# Substitutions in a nanobody against an Acinetobacter DUF7738 protein

Target, a DUF7738 domain-containing protein from Acinetobacter: MKKFIITALLAASTSSAFAIDHMLINGKKVTMEDSRSTLTQKLGKPSSTGKGYNEWKFGSTQVYAAYNQYGLQKLSAMTTGNTSSLVAVVNDKRIQLRKDTFNNVTSKLKRGCTDIQELRYADQYTFSTRIGAEGEYNAVFEAEGKTDPIYSITFTYEDAEYNQGCNY

Starting nanobody (the binder), numbered sequentially like the target: DVQLVESGGGLVQAGGSLGLSCAASGTFHFFVLMGWYRQAPGKQREMVATSTSLGSTKYADSAKGRFTISRDNAKNTVYLQMNSLKPEDTAVYYCNYVSKLPLSKPEEYWGQGTQVTVSS

The predicted pose of the binder on its target:
């Protein structure tokens, strides 16, 4: 009896922890399965709160969570810093905010959709790939150019049109 | 809700210098683009200088080499240092901030403007 209990617990714990797409924020693993309360436990008191959202500020990095009647709908990390320790693990690939370039992201993740938007004297490059057990939400990455480090990582149920098309 | 507070305008002699600043306050703070525009009497508003929050800058040809845009992201403040001013730089100067959450529509904010007058 003792051997079976120990073996089963170890296998289940380690297997489940590695399979889930997540962000590492201040050493905390956050996912789209989190709620308003579990995000508050993991990230601490929000720096600001509004209708249907929380924001946290960690130095140059801002974390934004949006909620609706079904729970967490968007989790976004955006930074103005030159470096960040924030990591997303998406399809078992590590993507580091402000270190991985847009091209690094598309090369690591391969399948997804690309958009290029001119925003009055600035370009925005967006790459989106499906995540979750049934591809039900997206990981979205933004940069100012193909060779620039990403400044934004978002998990979201929102979809958009991508003017450079999709490769799935 | 975002409010922009401009300062630094005034009267200056040709060849002089002037510094403008514009601080943003309010409940939302991820600005992807910040900049300065100007409008002289009887003319269209035109871009002078822009900066992304990450430091990429663009200048109008009339400003290159004389004006410098800079920012302090911690204070949500953008600056315009104007050197070697000419009478043709006389205008109302406006700051502009663009905020954007991923996959959301961008939101633009404009200051009320500050007068710069360059006398010959």
């Amino acid at each position: 009896m003792k051997k079976f209990i120990i073996t089963a617990l170890l296998a289940a714990s380690t297997s489940s922890a590695f399979a889930i797409d997540h962000m590492l924020i201040n050493g905390k693993k956050v996912t789209m399965e989190d709620s308003r309360s579990t995000l508050t436990q993991k990230l601490g008191k929000p720096s600001s709160t509004g209708k249907g959202y929380n924001e946290w500020k960690f130095g140059s990095t801002q974390v934004y969570a949006a909620y609706n009647q079904y729970g967490l709908q968007k989790l976004s990390a955006m930074t103005t810093g030159n470096t960040s320790s924030l990591v997303a693990v998406v399809n078992d690939k590590r993507i580091q905010l402000r270190k991985d370039t847009f091209n690094n992201v598309t090369s690591k993740l391969k399948r997804g959709c690309t958009d290029i938007q001119e925003l009055r004297y600035a370009d925005q490059y967006t790459f989106s790939t499906r995540i979750g057990a049934e591809g039900e939400y997206n990981a979205v990455f933004e940069a100012e150019g193909k060779t620039d480090p990403i400044y934004s990582i978002t998990f979201t149920y929102e979809d958009a049109e991508y003017n450079q098309g999709c490769n799935y | 809700d975002v409010q922009l507070v401009e300062s630094g305008g005034g009267l200056v002699q040709a060849g002089g210098s002037l510094g403008l600043s514009c601080a943003a306050s309010g409940t939302f703070h991820f600005f992807v683009l910040m900049g300065w525009y100007r409008q002289a009497p009887g003319k269209q508003r035109e871009m002078v200088a822009t900066s992304t929050s990450l430091g990429s800058t663009k200048y109008a040809d009339s400003a290159k080499g004389r004006f410098t845009i800079s920012r302090d992201n911690a204070k949500n403040t953008v600056y315009l240092q104007m050197n070697s001013l000419k009478p043709e730089d006389t205008a109302v100067y406006y700051c502009n901030y663009v905020s954007k959450l991923p996959l959301s529509k961008p939101e633009e904010y404009w200051g009320q403007g500050t007068q710069v007058t360059v006398s010959s």

All structures and outcomes here are computed predictions, and none is a laboratory measurement.

## Step 1: L101Q + P102A

With L101Q + P102A in CDR3, the target is predicted to be engaged better than by the parent, the best design so far. Binder Leu101 lies against target Tyr64 and Met78, whereas Gln101 hydrogen-bonds to target Lys74 and Ser76. Ala102 keeps proline's contact with target Thr154, adds Val140, and moves its backbone hydrogen bond from Lys74 to Glu142. Unlike proline, alanine has a backbone NH to donate, which may suit this acidic partner. Both substitutions carry forward.

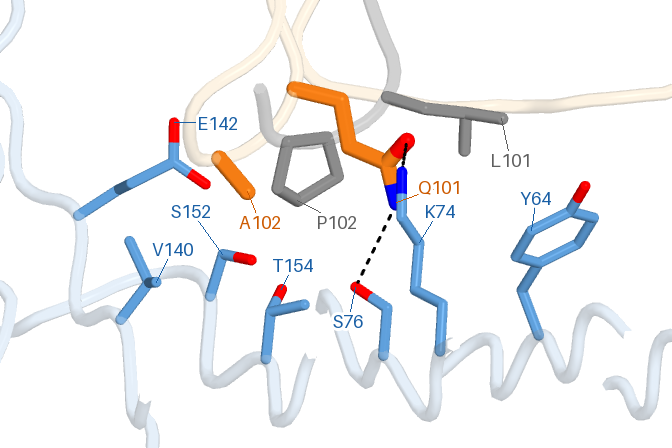
L101Q + P102A near target Tyr64, Lys74, Ser76 and Glu142, with old side chains gray, new ones orange and target residues blue. Each close-up shows one of several predicted models, with close polar atoms joined by dashes; the text goes by what most predictions agree on, which may be fewer bonds.

## Step 2: L33I + N96I

The computed effect of L33I + N96I is reduced engagement relative to the parent. In CDR1, Leu33 contacts target Tyr121 and Ala122, but Ile33 retains only Tyr121. In CDR3, Asn96 grazes target Arg120 and Ile96 grazes Tyr121. The pose shifts, and binder Phe28 and Phe30 leave target Tyr64, so the cost may arise away from the substituted sites. The parent is kept.

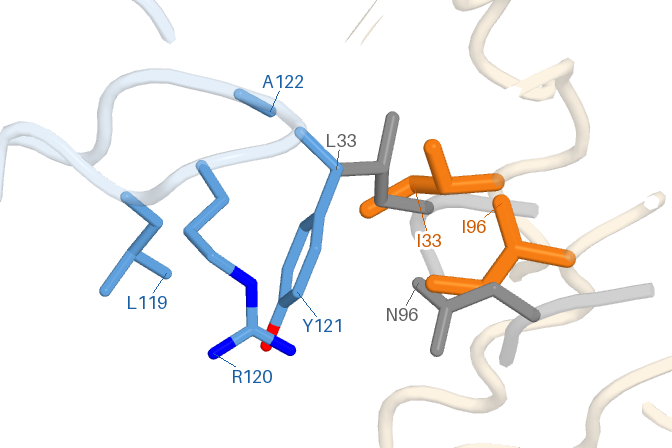
L33I + N96I beside target Arg120, Tyr121 and Ala122.

## Step 3: F28Q + K100L

F28Q + K100L weakens predicted binding. Phe28 in CDR1 rests on target Tyr64, while Gln28 finds no stable partner. Lys100 in CDR3 extends along target Gln117, Leu119 and Gln124, and the shorter Leu100 reaches only Leu119. Losing either the aromatic contact or lysine's reach could account for the result. Neither substitution is retained.

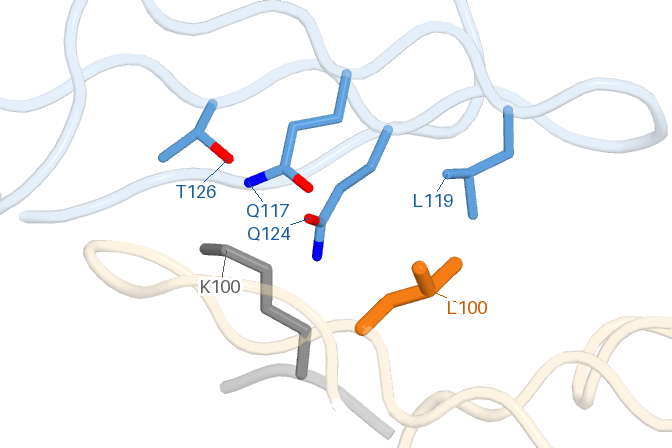
K100L with target Gln117, Leu119 and Gln124.

## Step 4: L33P + S53H

Following L33P + S53H, the nanobody is expected to bind much more weakly. Pro33 gives up leucine's contacts with target Tyr121 and Ala122. In CDR2, Ser53 only brushes target Met78 and Thr80, while His53 packs against both and Tyr151. Binder Lys105 also loses its salt bridge to target Glu161. Proline may distort the end of CDR1, although histidine's share is unknown. The parent stands.

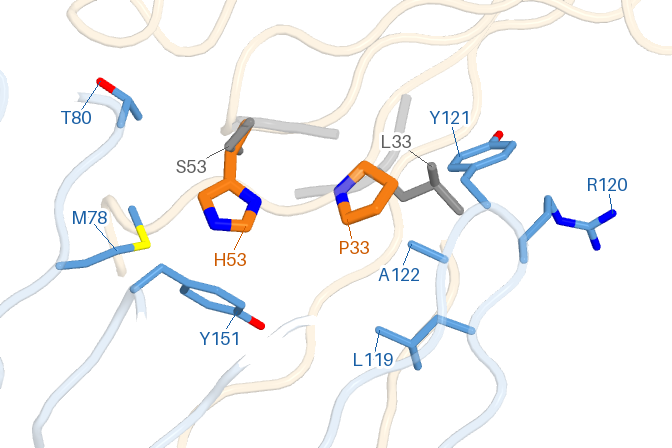
L33P + S53H near target Met78, Thr80, Tyr121, Ala122 and Tyr151.

## Step 5: L33V + S53R + L54I

The L33V + S53R + L54I variant is predicted to bind more tightly than the parent. Val33 keeps target Ala122 and exchanges Tyr121 for Leu119. Arg53 lies against target Met78 and Tyr151, a surface that serine hardly reaches. Ile54 preserves leucine's contacts with target Glu144 and Tyr151 and trades Thr80 for Arg98. Arginine's long chain plausibly fills unused space, but its contribution is not isolated. All three substitutions enter the parent.

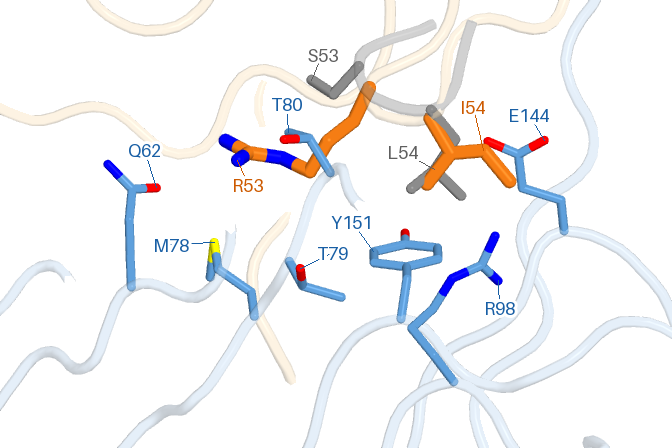
S53R + L54I among target Met78, Thr80, Arg98, Glu144 and Tyr151.

## Step 6: L103S + S104A

With L103S + S104A in CDR3, modelled engagement is far poorer than the parent's. Leu103 sits among target Ser128, Asn138, Val140, Asp159 and Ala160, and the small, polar Ser103 keeps only Ala160. Ala104 lacks the hydroxyl of Ser104, and the hydrogen bond to target Glu158 disappears. Together these losses probably loosen the loop tip. The pair is discarded.

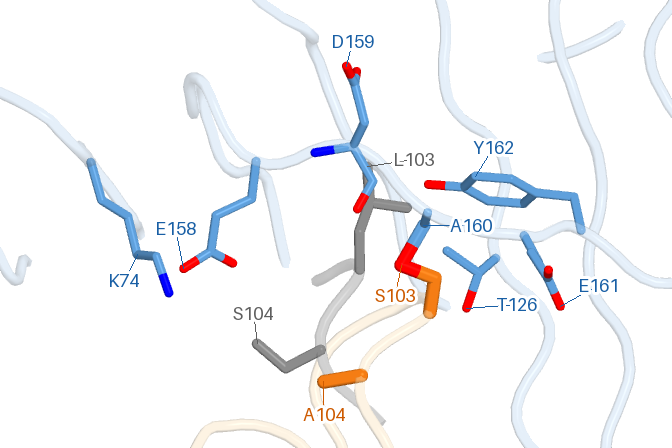
L103S + S104A beside target Glu158, Asp159 and Ala160.

## Step 7: F28K + R53W

The predicted effect of F28K + R53W is sharply reduced engagement. Lys28 forms a salt bridge with target Glu55 in place of phenylalanine's packing on Glu55 and Tyr64. Trp53 keeps target Met78 but leaves Tyr151 for Gln62 and Thr80, and binder Thr52 loses its packing on target Glu144. The rigid indole may fit less well than flexible arginine, and the new salt bridge does not rescue the variant. The parent is unchanged.

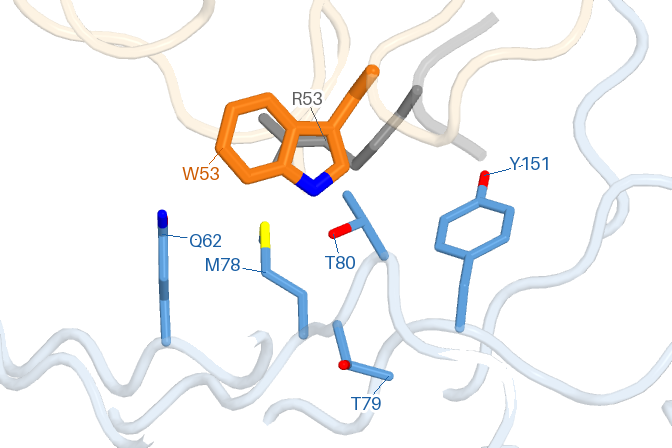
R53W with target Gln62, Met78, Thr80 and Tyr151.

## Step 8: L103I + E108W

L103I + E108W greatly weakens predicted binding. In the parent's CDR3, Leu103 occupies the site around target Val140, and Glu108 forms a salt bridge with target Arg120. The variant cannot be placed reliably, so its contacts are unknown. Tryptophan removes the charge that complements Arg120, and isoleucine branches closer to the backbone; either could matter. Neither is kept.

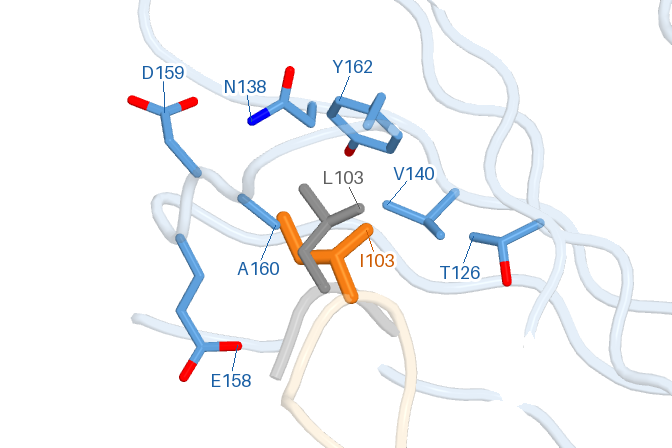
L103I near target Asn138, Val140, Asp159 and Ala160.

## Step 9: T52S + Q101L

Following T52S + Q101L, the nanobody is expected to bind more strongly. In CDR2, Ser52 preserves threonine's hydrogen bond to target Glu144 with less packing. Restoring Leu101 replaces glutamine's hydrogen bonds to target Lys74, Ser76 and Thr154 with packing on Tyr64 and Ser76. In CDR1, His29 gains a hydrogen bond to target Glu55, and Phe31 reaches target Gln62. Both substitutions carry forward. Glutamine's bonds appear dispensable, which suggests, without proving, that Ala102 drove the gain in step 1.

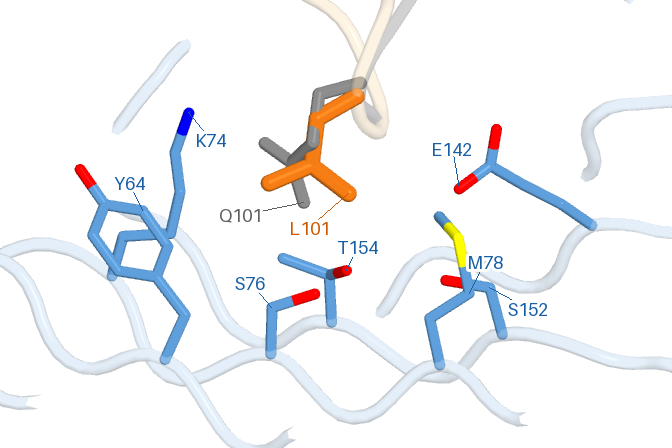
Q101L among target Tyr64, Lys74, Ser76 and Thr154.

## Step 10: F31E + V98F

The F31E + V98F variant is predicted to bind far less tightly than the parent. Phe31 in CDR1 covers target Gln62, Met78, Thr79 and Thr80, an uncharged patch where Glu31 makes no lasting contact. In CDR3, Phe98 keeps valine's contact with target Leu119 but loses Arg120. Binder His29 also leaves target Tyr53, Tyr64 and its bond to Glu55, suggesting that CDR1 is dislodged. The parent is retained.

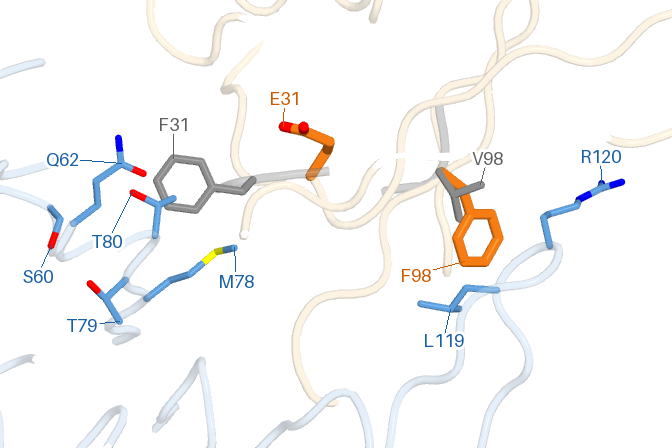
F31E + V98F with target Gln62, Met78, Thr80, Leu119 and Arg120.

## Step 11: L103K + E108P

With L103K + E108P in place, computed engagement is much worse than the parent's, and no reliable pose emerges. Lysine brings a charge to leucine's site at target Val140 and Ala160, albeit near acidic Asp159. Proline cannot reproduce the salt bridge to target Arg120 and restricts the CDR3 backbone. As in step 8, both positions change together, so their effects cannot be separated. The pair is dropped.

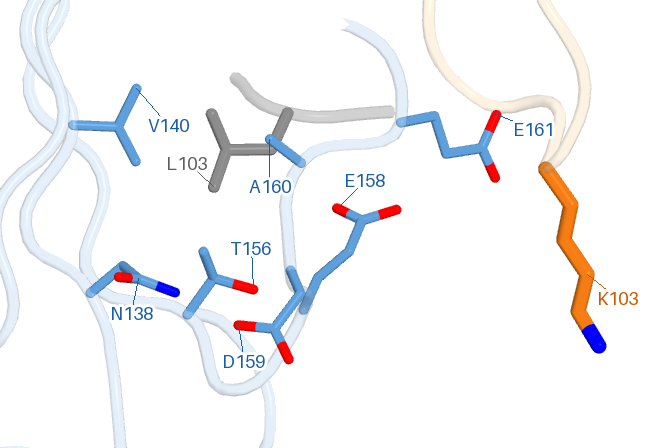
L103K, overlaid on the parent's pose, near target Val140, Asp159 and Ala160.

## Step 12: A102V + P106G

The modelled effect of A102V + P106G is a large reduction in engagement. Val102 still contacts target Val140 and Thr154 but loses alanine's backbone hydrogen bond to Glu142. Pro106 rests on target Leu119, whereas Gly106 only skims Gln117. Valine's bulk may displace the backbone, and glycine probably makes CDR3 more flexible. Neither substitution carries forward.

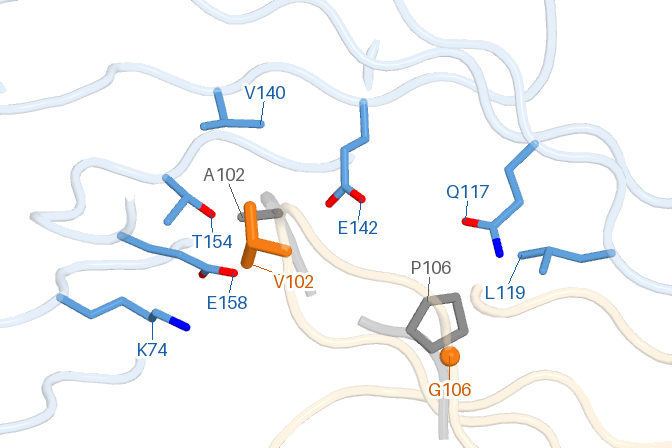
A102V + P106G with target Gln117, Leu119, Val140, Glu142 and Thr154.

## Step 13: R53K + A102F

R53K + A102F markedly weakens predicted binding. In the current parent, Arg53 also hydrogen-bonds to target Gln124 and Tyr151 and forms a salt bridge with Glu142. Lys53 preserves much of this but loses the Tyr151 hydrogen bond and the Met78 contact. Phe102 abandons target Val140, Thr154 and Glu142 for Lys74, suggesting that the ring is too large for alanine's site. The parent stays.

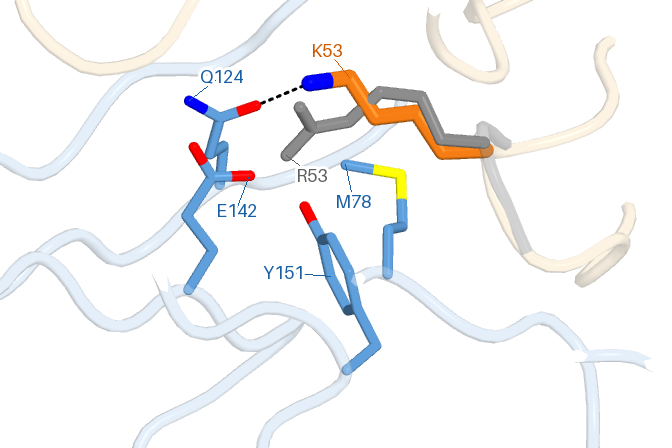
R53K among target Met78, Gln124, Glu142 and Tyr151.

## Step 14: V33D + I54S + A102G

Following V33D + I54S + A102G, much weaker binding is expected. Asp33 leaves target Ala122 to contact Tyr121 and hydrogen-bond to its backbone. Ser54 replaces isoleucine's packing on target Thr80, Glu144 and Tyr151 with hydrogen bonds to Glu144. Gly102 keeps the backbone bond to target Glu142 but loses Val140 and Thr154. The new polar bonds, which must compete with water, seem not to repay the lost packing. None of the three is kept.

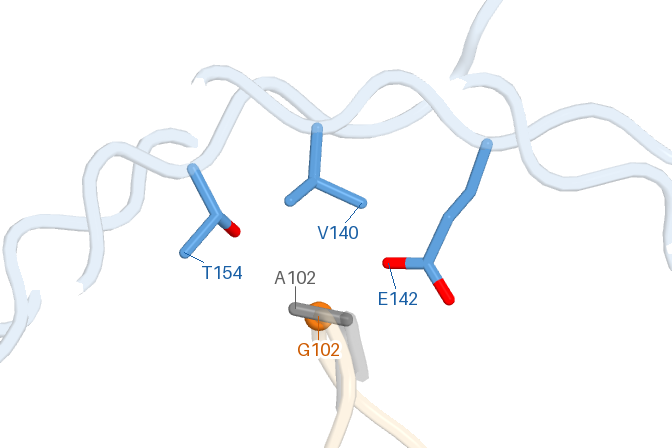
A102G beside target Val140, Glu142 and Thr154.

## Step 15: I54S + V98I + K100G

The I54S + V98I + K100G variant is predicted to bind far less tightly than the parent. It has no dependable pose, so contacts cannot explain the result directly. Ser54 shrinks the side chain facing target Tyr151, Ile98 adds bulk beside target Leu119 and Arg120, and Gly100 removes the chain lying along Gln117 and Leu119. The parent is retained.

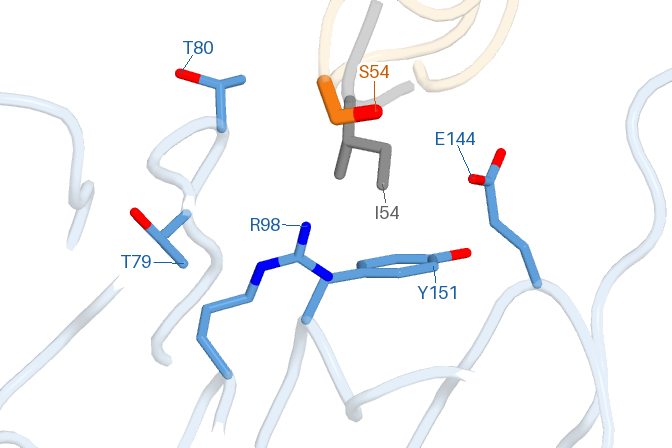
I54S, overlaid on the parent's pose, near target Thr80, Glu144 and Tyr151.

## Final design and target preferences

The best design comes from step 9 and carries L33V + T52S + S53R + L54I + P102A, with position 101 back at leucine. Its interface is modelled with confidence, and its predicted binding is far better than that of the starting nanobody.

Final sequence: DVQLVESGGGLVQAGGSLGLSCAASGTFHFFVVMGWYRQAPGKQREMVATSSRIGSTKYADSAKGRFTISRDNAKNTVYLQMNSLKPEDTAVYYCNYVSKLALSKPEEYWGQGTQVTVSS

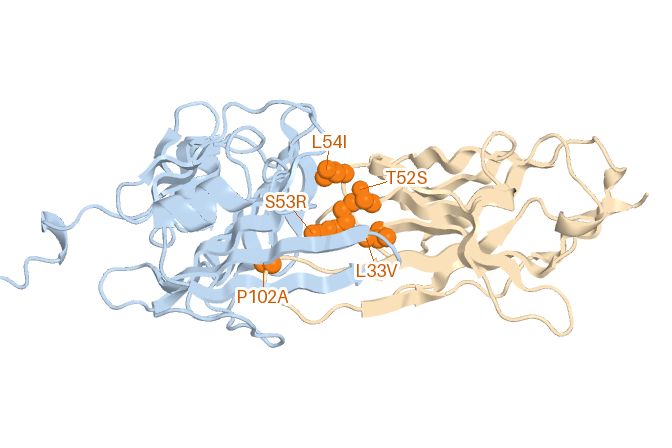
The final complex, with the target pale blue, the binder pale orange and side chains that differ from the start as orange spheres.

Because substitutions always come in groups, preferences at single positions are inferences. In CDR3, the predictions favor alanine at 102, small enough to fit against target Val140 and Thr154 while its backbone bonds to Glu142. They also favor Leu103 in the adjoining site, Val98, Lys100 and Pro106 around target Leu119, and acidic Glu108 opposite target Arg120. Position 101 accepts leucine or glutamine.

In CDR2, the predictions favor long, positive Arg53 reaching target Glu142 and Tyr151, nonpolar Ile54 beside it, and a hydroxyl at 52 for target Glu144. In CDR1, they favor aromatic Phe31 over target Met78, His29 at target Glu55, and compact Val33 at target Ala122. Binder framework residues Tyr37 and Met47, with Thr50 and Lys58 of CDR2, surround target Tyr121.

The predictions argue against bulk or glycine at binder position 102, replacing Leu103 and Glu108 together, acidic residues at 31 or 33, proline at 33, and giving up the packing of Phe28 or Ile54 for polar contacts.